# Varying a minibinder against a SlyX homolog

The surface covered by the binder ran along a helical stretch of a SlyX homolog from Hyphomicrobiales. It was largely hydrophobic, with leucines, isoleucines and exposed aromatic rings bordered by polar and charged side chains.

Target sequence: MEKRLTELEIRLTEQERVIEDLSSTLAEQWKTIDRLTKKLDTLTTRFLALEEQSQADIPVTKPPHW

Starting minibinder, 91 residues: MVERLKGLLAEANDLEARVIEAQKYLAKAKKYNEENVPPGSEAGIEIAKTIKAQGRELAKLMRRVKKLKKLLRKSIKKNKELEAELAELNQ

A model of the two together, with the target as the first chain:
Amino acid sequence: MEKRLTELEIRLTEQERVIEDLSSTLAEQWKTIDRLTKKLDTLTTRFLALEEQSQADIPVTKPPHW
Amino acid sequence: MVERLKGLLAEANDLEARVIEAQKYLAKAKKYNEENVPPGSEAGIEIAKTIKAQGRELAKLMRRVKKLKKLLRKSIKKNKELEAELAELNQ
Repeated sequence: MEKRLTELEIRLTEQERVIEDLSSTLAEQWKTIDRLTKKLDTLTTRFLALEEQSQADIPVTKPPHW
Repeated sequence: MVERLKGLLAEANDLEARVIEAQKYLAKAKKYNEENVPPGSEAGIEIAKTIKAQGRELAKLMRRVKKLKKLLRKSIKKNKELEAELAELNQ
């Protein structure tokens, strides 16, 4: 009886640690996802700015003078 | 302009690799949960829900990265053609 309770207590403690490790891992993963999202947003903005600049640099027609 | 666009494409490729790495890490976490946490437990269910939510967000990121890469490649091709035309006109 007493030995069986001790074994169950050890198993419960180990299970709690597993759950805590997973929860911590997933919390870090949310941070990673947020960082990747922000990087993608920035990259998209930089691309759109370059596209706008590229279109502004392309002559539509040659000027009739200078 | 082409070189700057190529730089952005290189950054997009790196970002895609990081998303793939995060997807692989999430797959490991999913397996670990299934093997080590009782499947009917409240904790196991909540962890599985979080894993699914993160999977959806990573899939959204992957679609966005691939779309940006496609736009970058198209822009690079267009600018190469324009640069070639301008070079020809300046002869």

The binder laid two helices along this surface, from target Q15 to S54. All structures and all effects on binding were computed, not measured. Each variant was made from the current lead, the best design up to that point, and compared with it.

## Q54R

According to the prediction, Q54R made the binder worse at holding the target. In the second helix, glutamine had hydrogen-bonded to the backbone of target L26 and packed against Q29, W30 and I33. Arginine kept all but the Q29 contact, while binder T50 and A53 lost touch with W30. A long, charged side chain may have fitted poorly in this uncharged patch.

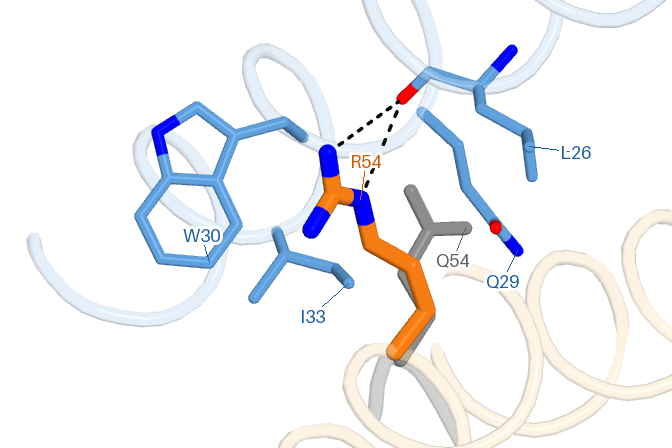
Q54R beside target L26, Q29, W30 and I33, with the old side chain in gray, the new one in orange and target residues in blue. In every panel, a dashed line is a polar contact in that particular model; the discussion ignores those that don't recur across predictions.

## L61V

Predicted binding after L61V was about the same. Leucine in the second helix had rested on target L36 and T37, whereas the shorter valine only grazed T37 and L40. That packing therefore seemed dispensable.

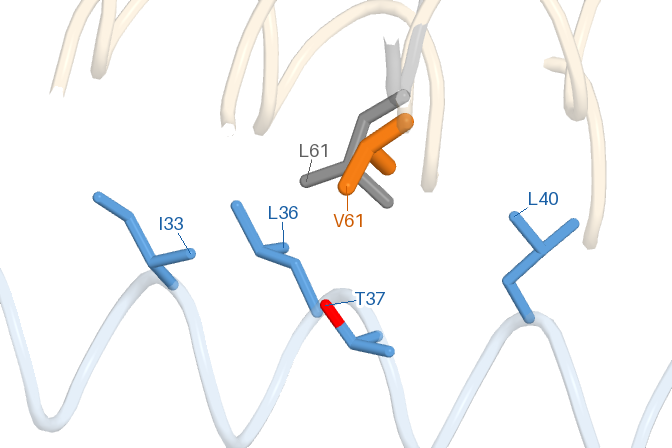
L61V with target I33, L36, T37 and L40.

## A12H/A22F/L26V/L68I

The binder with A12H/A22F/L26V/L68I was predicted to underperform the current lead. Binder F22 spread over target Q29, T32, I33 and L36, but lost the backbone hydrogen bond that A22 had made to Q29. Binder I68 gave up leucine's packing on target L43, T44 and F47, while H12 and V26 remained marginal. Either loss might have outweighed the new aromatic packing.

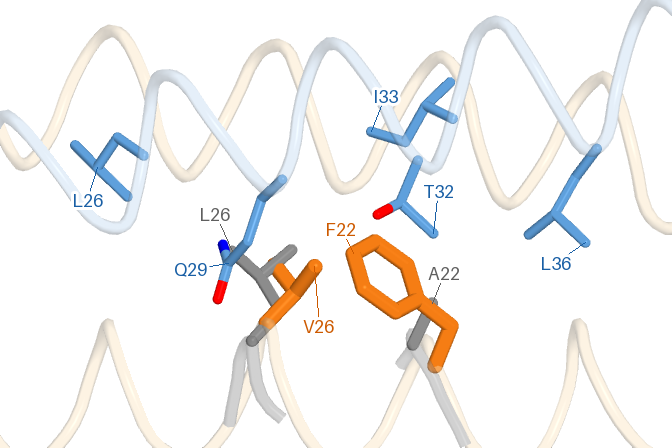
A22F and L26V with target L26, Q29, T32, I33 and L36.

## P38L/I47L/E57D/S75V

With P38L/I47L/E57D/S75V, the binder was expected to bind less avidly. In the connecting loop, L38 traded packing on target Q15 for a backbone hydrogen bond, and binder L47 still met target L22. The shorter D57 scarcely reached target W30 and I33. Binder V75 stayed on target F47 but, lacking a hydroxyl, lost the hydrogen bond to E51. The changes at 57 and 75 were plausible causes, though neither was tested alone.

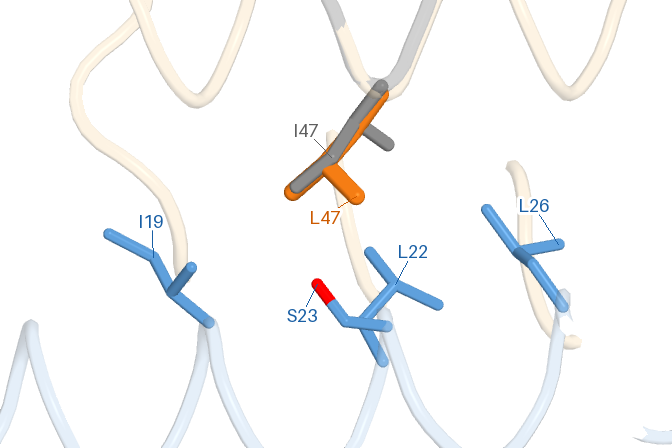
I47L with target I19, L22, S23 and L26.

## Y32K/I51R/Q54S/L61Q

In the model, Y32K/I51R/Q54S/L61Q left the binder about as good at holding the target, but in a different pose. Binder residue 32 moved from target V18 and L22 to distant F47, and Q61 settled on target T32 and I33. Binder R51 and S54 made only glancing contact. The tie thus said little about these polar side chains in the original arrangement.

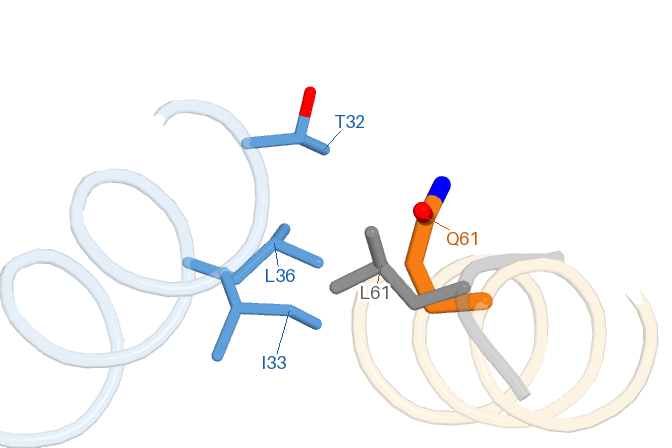
L61Q with target T32, I33 and L36, the old binder superimposed on the new pose.

## Y25I

Computed binding after Y25I was stronger. Tyrosine in the first helix had leaned on target T25, and isoleucine packed on Q29 instead. Elsewhere, binder N36 gained contact with target V18, and binder E57 lost contact with W30. The compact, branched side chain may have let the helix sit more snugly. This variant became the current lead.

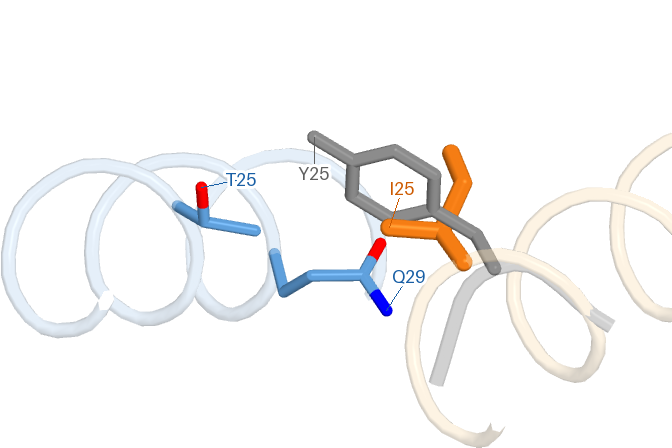
Y25I with target T25 and Q29.

## E11M/L15F/A29L/I51H

The binder with E11M/L15F/A29L/I51H fell far short of the current lead in the prediction, and its pose changed. Binder E11 had formed a salt bridge with target R46, and L15 had covered target L36, K39 and L40. Their replacements landed on the target's L26 to I33 stretch, while binder L29 met target L43 and T44 and H51 hardly touched the target. Losing the charge pair and adding bulk may together have disfavored the old fit.

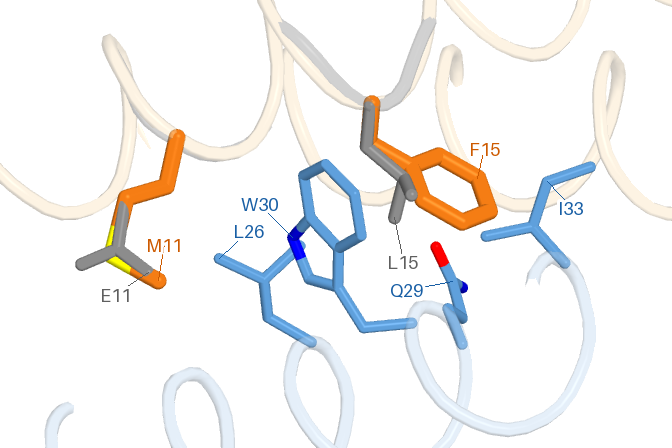
L15F and E11M with target L26, Q29, W30 and I33, the old binder superimposed on the new pose.

## L8E/V19L/L26F/A53L

With L8E/V19L/L26F/A53L, the binder was expected to bind much less avidly. Binder E8 gained a salt bridge to target R46 but lost contact with F47, and brought a charge against L43 and L50. Binder L19 reached target L36, L53 stayed on W30, and F26 remained peripheral. Burying a carboxylate among leucines could have been costly, although the three enlarged side chains might also have contributed.

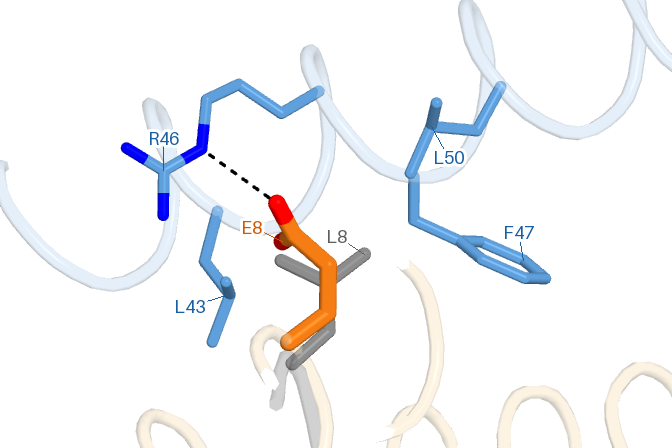
L8E with target L43, R46, F47 and L50.

## N36Q

According to the prediction, N36Q made the binder neither better nor worse at holding the target. At the end of the first helix, both amides packed on target V18, so the extra methylene apparently added little.

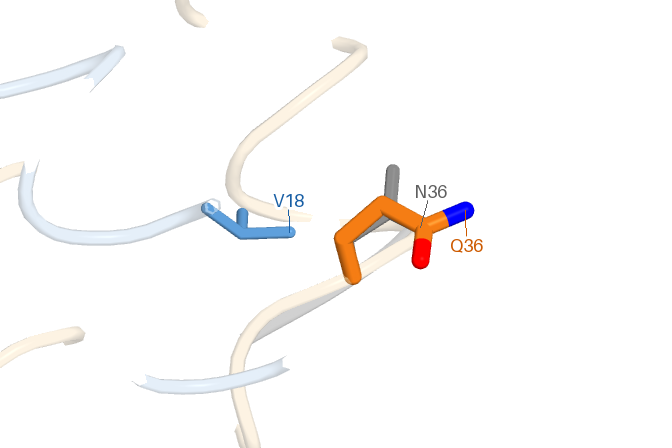
N36Q with target V18.

## L8A

Modelled binding after L8A was essentially unchanged. Leucine had touched target L43, R46, F47 and L50, while alanine only brushed L43, and binder L15 also lost target L36. The contacts did not explain this tolerance. It did suggest that, if L8E had hurt earlier, the added charge mattered more than the missing leucine.

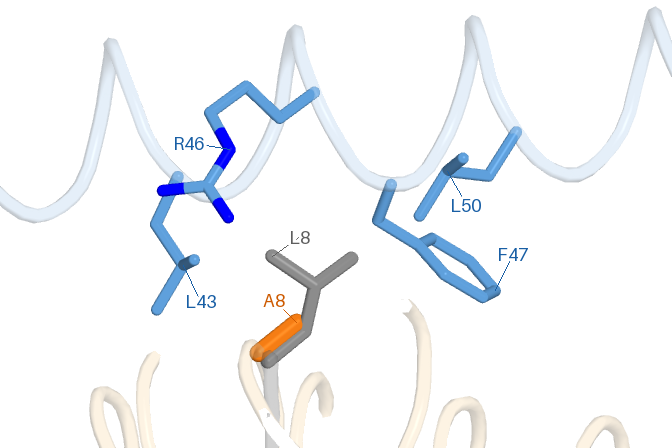
L8A with target L43, R46, F47 and L50.

## L26Y/L61Y/L72M/K78I

The binder with L26Y/L61Y/L72M/K78I was predicted to underperform the current lead by a wide margin. Binder Y61 kept target T37 but lost L36, and I78 gave up a faint contact with target E51. Binder M72 added target L43 to its F47 contact, while Y26 stayed at the fringe. Since valine had been tolerated at 61, crowding by the tyrosines seemed likelier than lost packing, but no substitution was isolated.

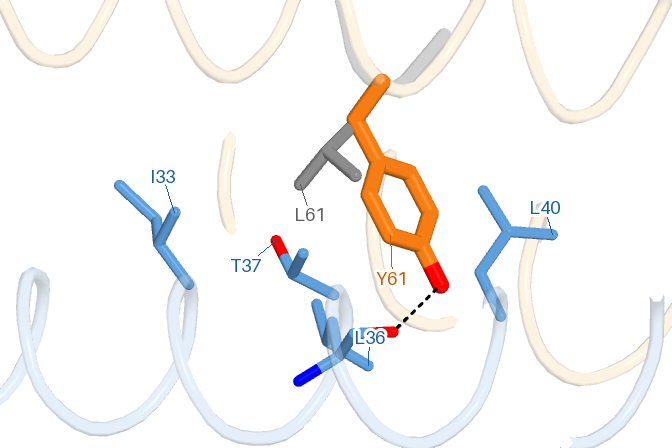
L61Y with target I33, L36, T37 and L40.

## I25Y/N36Y/L68Q/L71Q

With I25Y/N36Y/L68Q/L71Q, the binder was expected to bind about as before, though in another pose. Binder L68 and L71 had covered target F47, but as glutamines they lay near target L22, with Q68 hydrogen-bonding to its backbone. Binder Y25 now hydrogen-bonded to target L40 and T44, and Y36 had no stable partner. Because the tyrosine at 25 faced a different surface, this tie did not contradict the gain from Y25I.

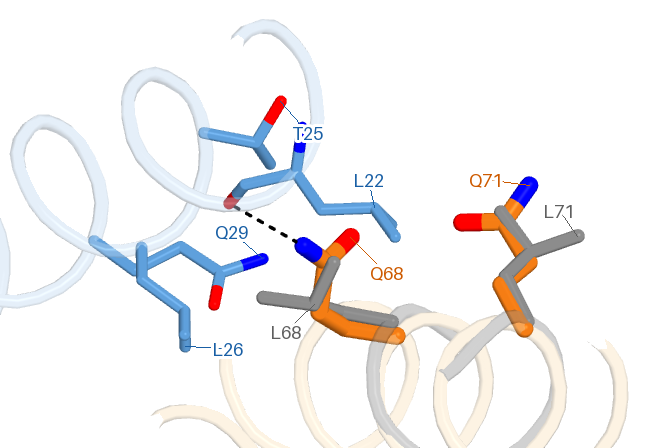
L68Q and L71Q with target L22, T25, L26 and Q29, the old binder superimposed on the new pose.

## A12N

In the model, A12N left the binder's hold on the target about the same. Alanine in the first helix had only skimmed target L43, whereas asparagine packed on target L26 in a different pose. Such a shift after one small substitution suggested that the repetitive helical surface allowed several comparable placements.

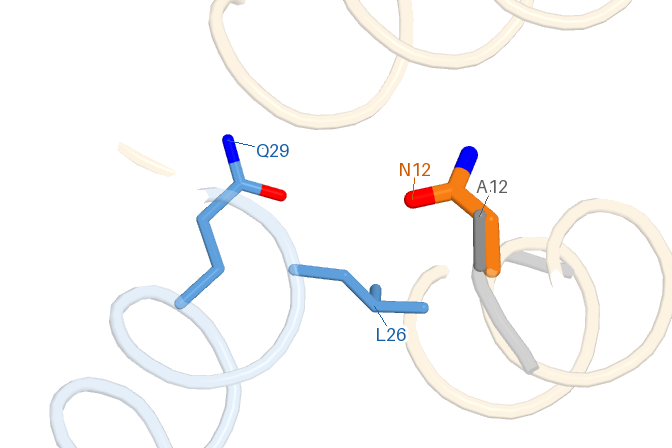
A12N with target L26 and Q29, the old binder superimposed on the new pose.

## E46S/L58F/V65I/K78R

Predicted binding after E46S/L58F/V65I/K78R was stronger. All four substitutions lay in the second helix. Binder F58 kept leucine's contact with target I33 and extended to Q29, while R78 turned lysine's faint contact with target E51 into a salt bridge. Binder I65 still packed on target L40, and residue 46 had no steady partner before or after. The broader ring and the charge pair were plausible contributors, though their effects could not be separated. All four were carried forward in the new current lead.

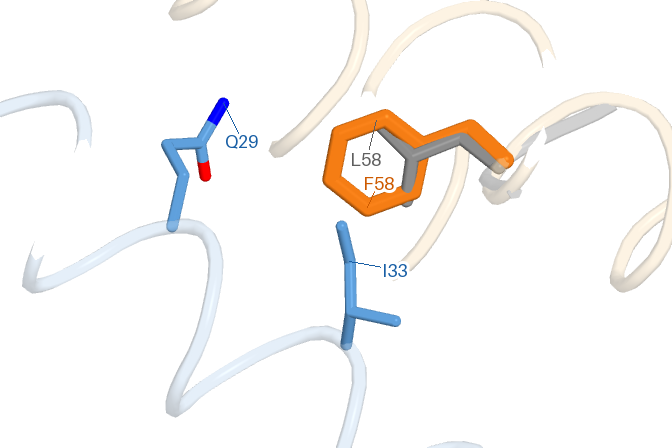
L58F with target Q29 and I33.

## M1L/A43Y/L61I/R64H

The binder with M1L/A43Y/L61I/R64H trailed the current lead by far in the prediction. Binder H64 lost arginine's salt bridge to target D41 and most of its packing on L40, and I61 shifted from target L36 and T37 to I33. Binder L1 retained target L50 and S54, and Y43 retained I19. Histidine, shorter and mostly neutral, was a likely culprit, but the bulky tyrosine or the shift at 61 could also have mattered.

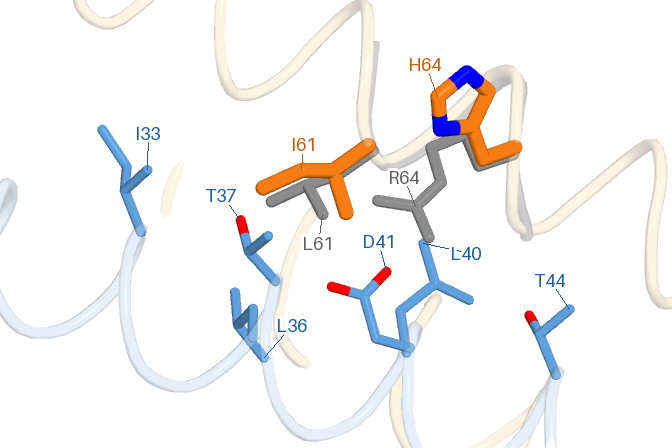
L61I and R64H with target I33, L36, T37, L40, D41 and T44.

## K28A/Y32E/K60D/L72I

With K28A/Y32E/K60D/L72I, the binder was expected to bind much as before. Binder positions 28 and 60 had no lasting target contact in either form. Binder E32 still packed on target V18 and L22, presumably through its methylenes, and I72 stayed on F47. Binder R4 gained a hydrogen bond to target Q53, with no net predicted benefit.

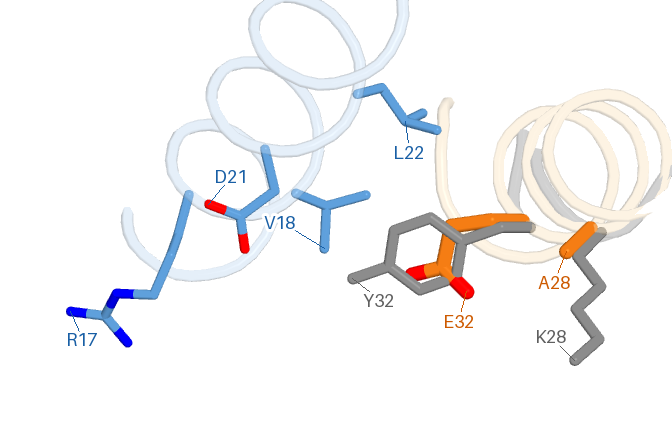
Y32E and K28A with target R17, V18, D21 and L22.

## The resulting design

The best design carried Y25I/E46S/L58F/V65I/K78R. It was predicted to bind better than the starting design, with a confidently modelled interface.

Final sequence: MVERLKGLLAEANDLEARVIEAQKILAKAKKYNEENVPPGSEAGISIAKTIKAQGREFAKLMRRIKKLKKLLRKSIKRNKELEAELAELNQ

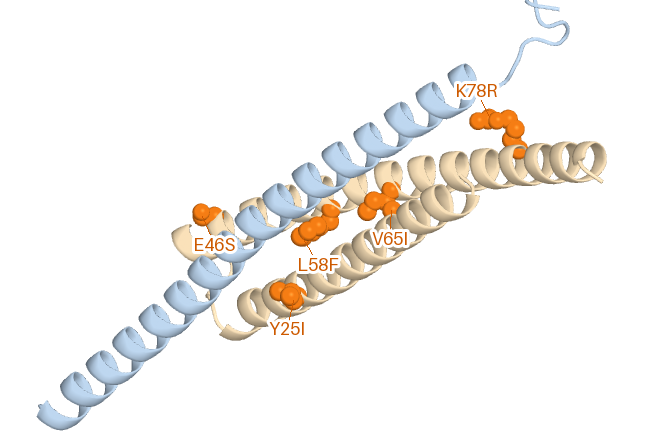
The final complex, with the target in pale blue, the binder in pale orange and side chains that differ from the start as orange spheres.

## What this target wants from a binder

The predictions favored hydrophobic cover along the helix: binder I47 and I51 on target L22 and L26, F58 on Q29 and I33, L15 and I65 on L40, and L5, L68, L71 and L72 around F47. In this pose, the clearest single-site preferences were isoleucine over tyrosine at binder 25 and glutamine over arginine at 54.

At the edges, the favored design paired binder E11 with target R46, R64 with D41 and R78 with E51, and kept the hydrogen bond from S75 to E51. Variants that removed the polar group at 11, 64 or 75 or changed its chemistry fared worse, although always alongside other substitutions.

Binder positions 8 and 61 tolerated smaller nonpolar side chains, and 28, 32, 36 and 60 also accepted change. The predictions argued for caution with charge in uncharged patches, as at binder 8 and 54, and with enlarging several side chains at once.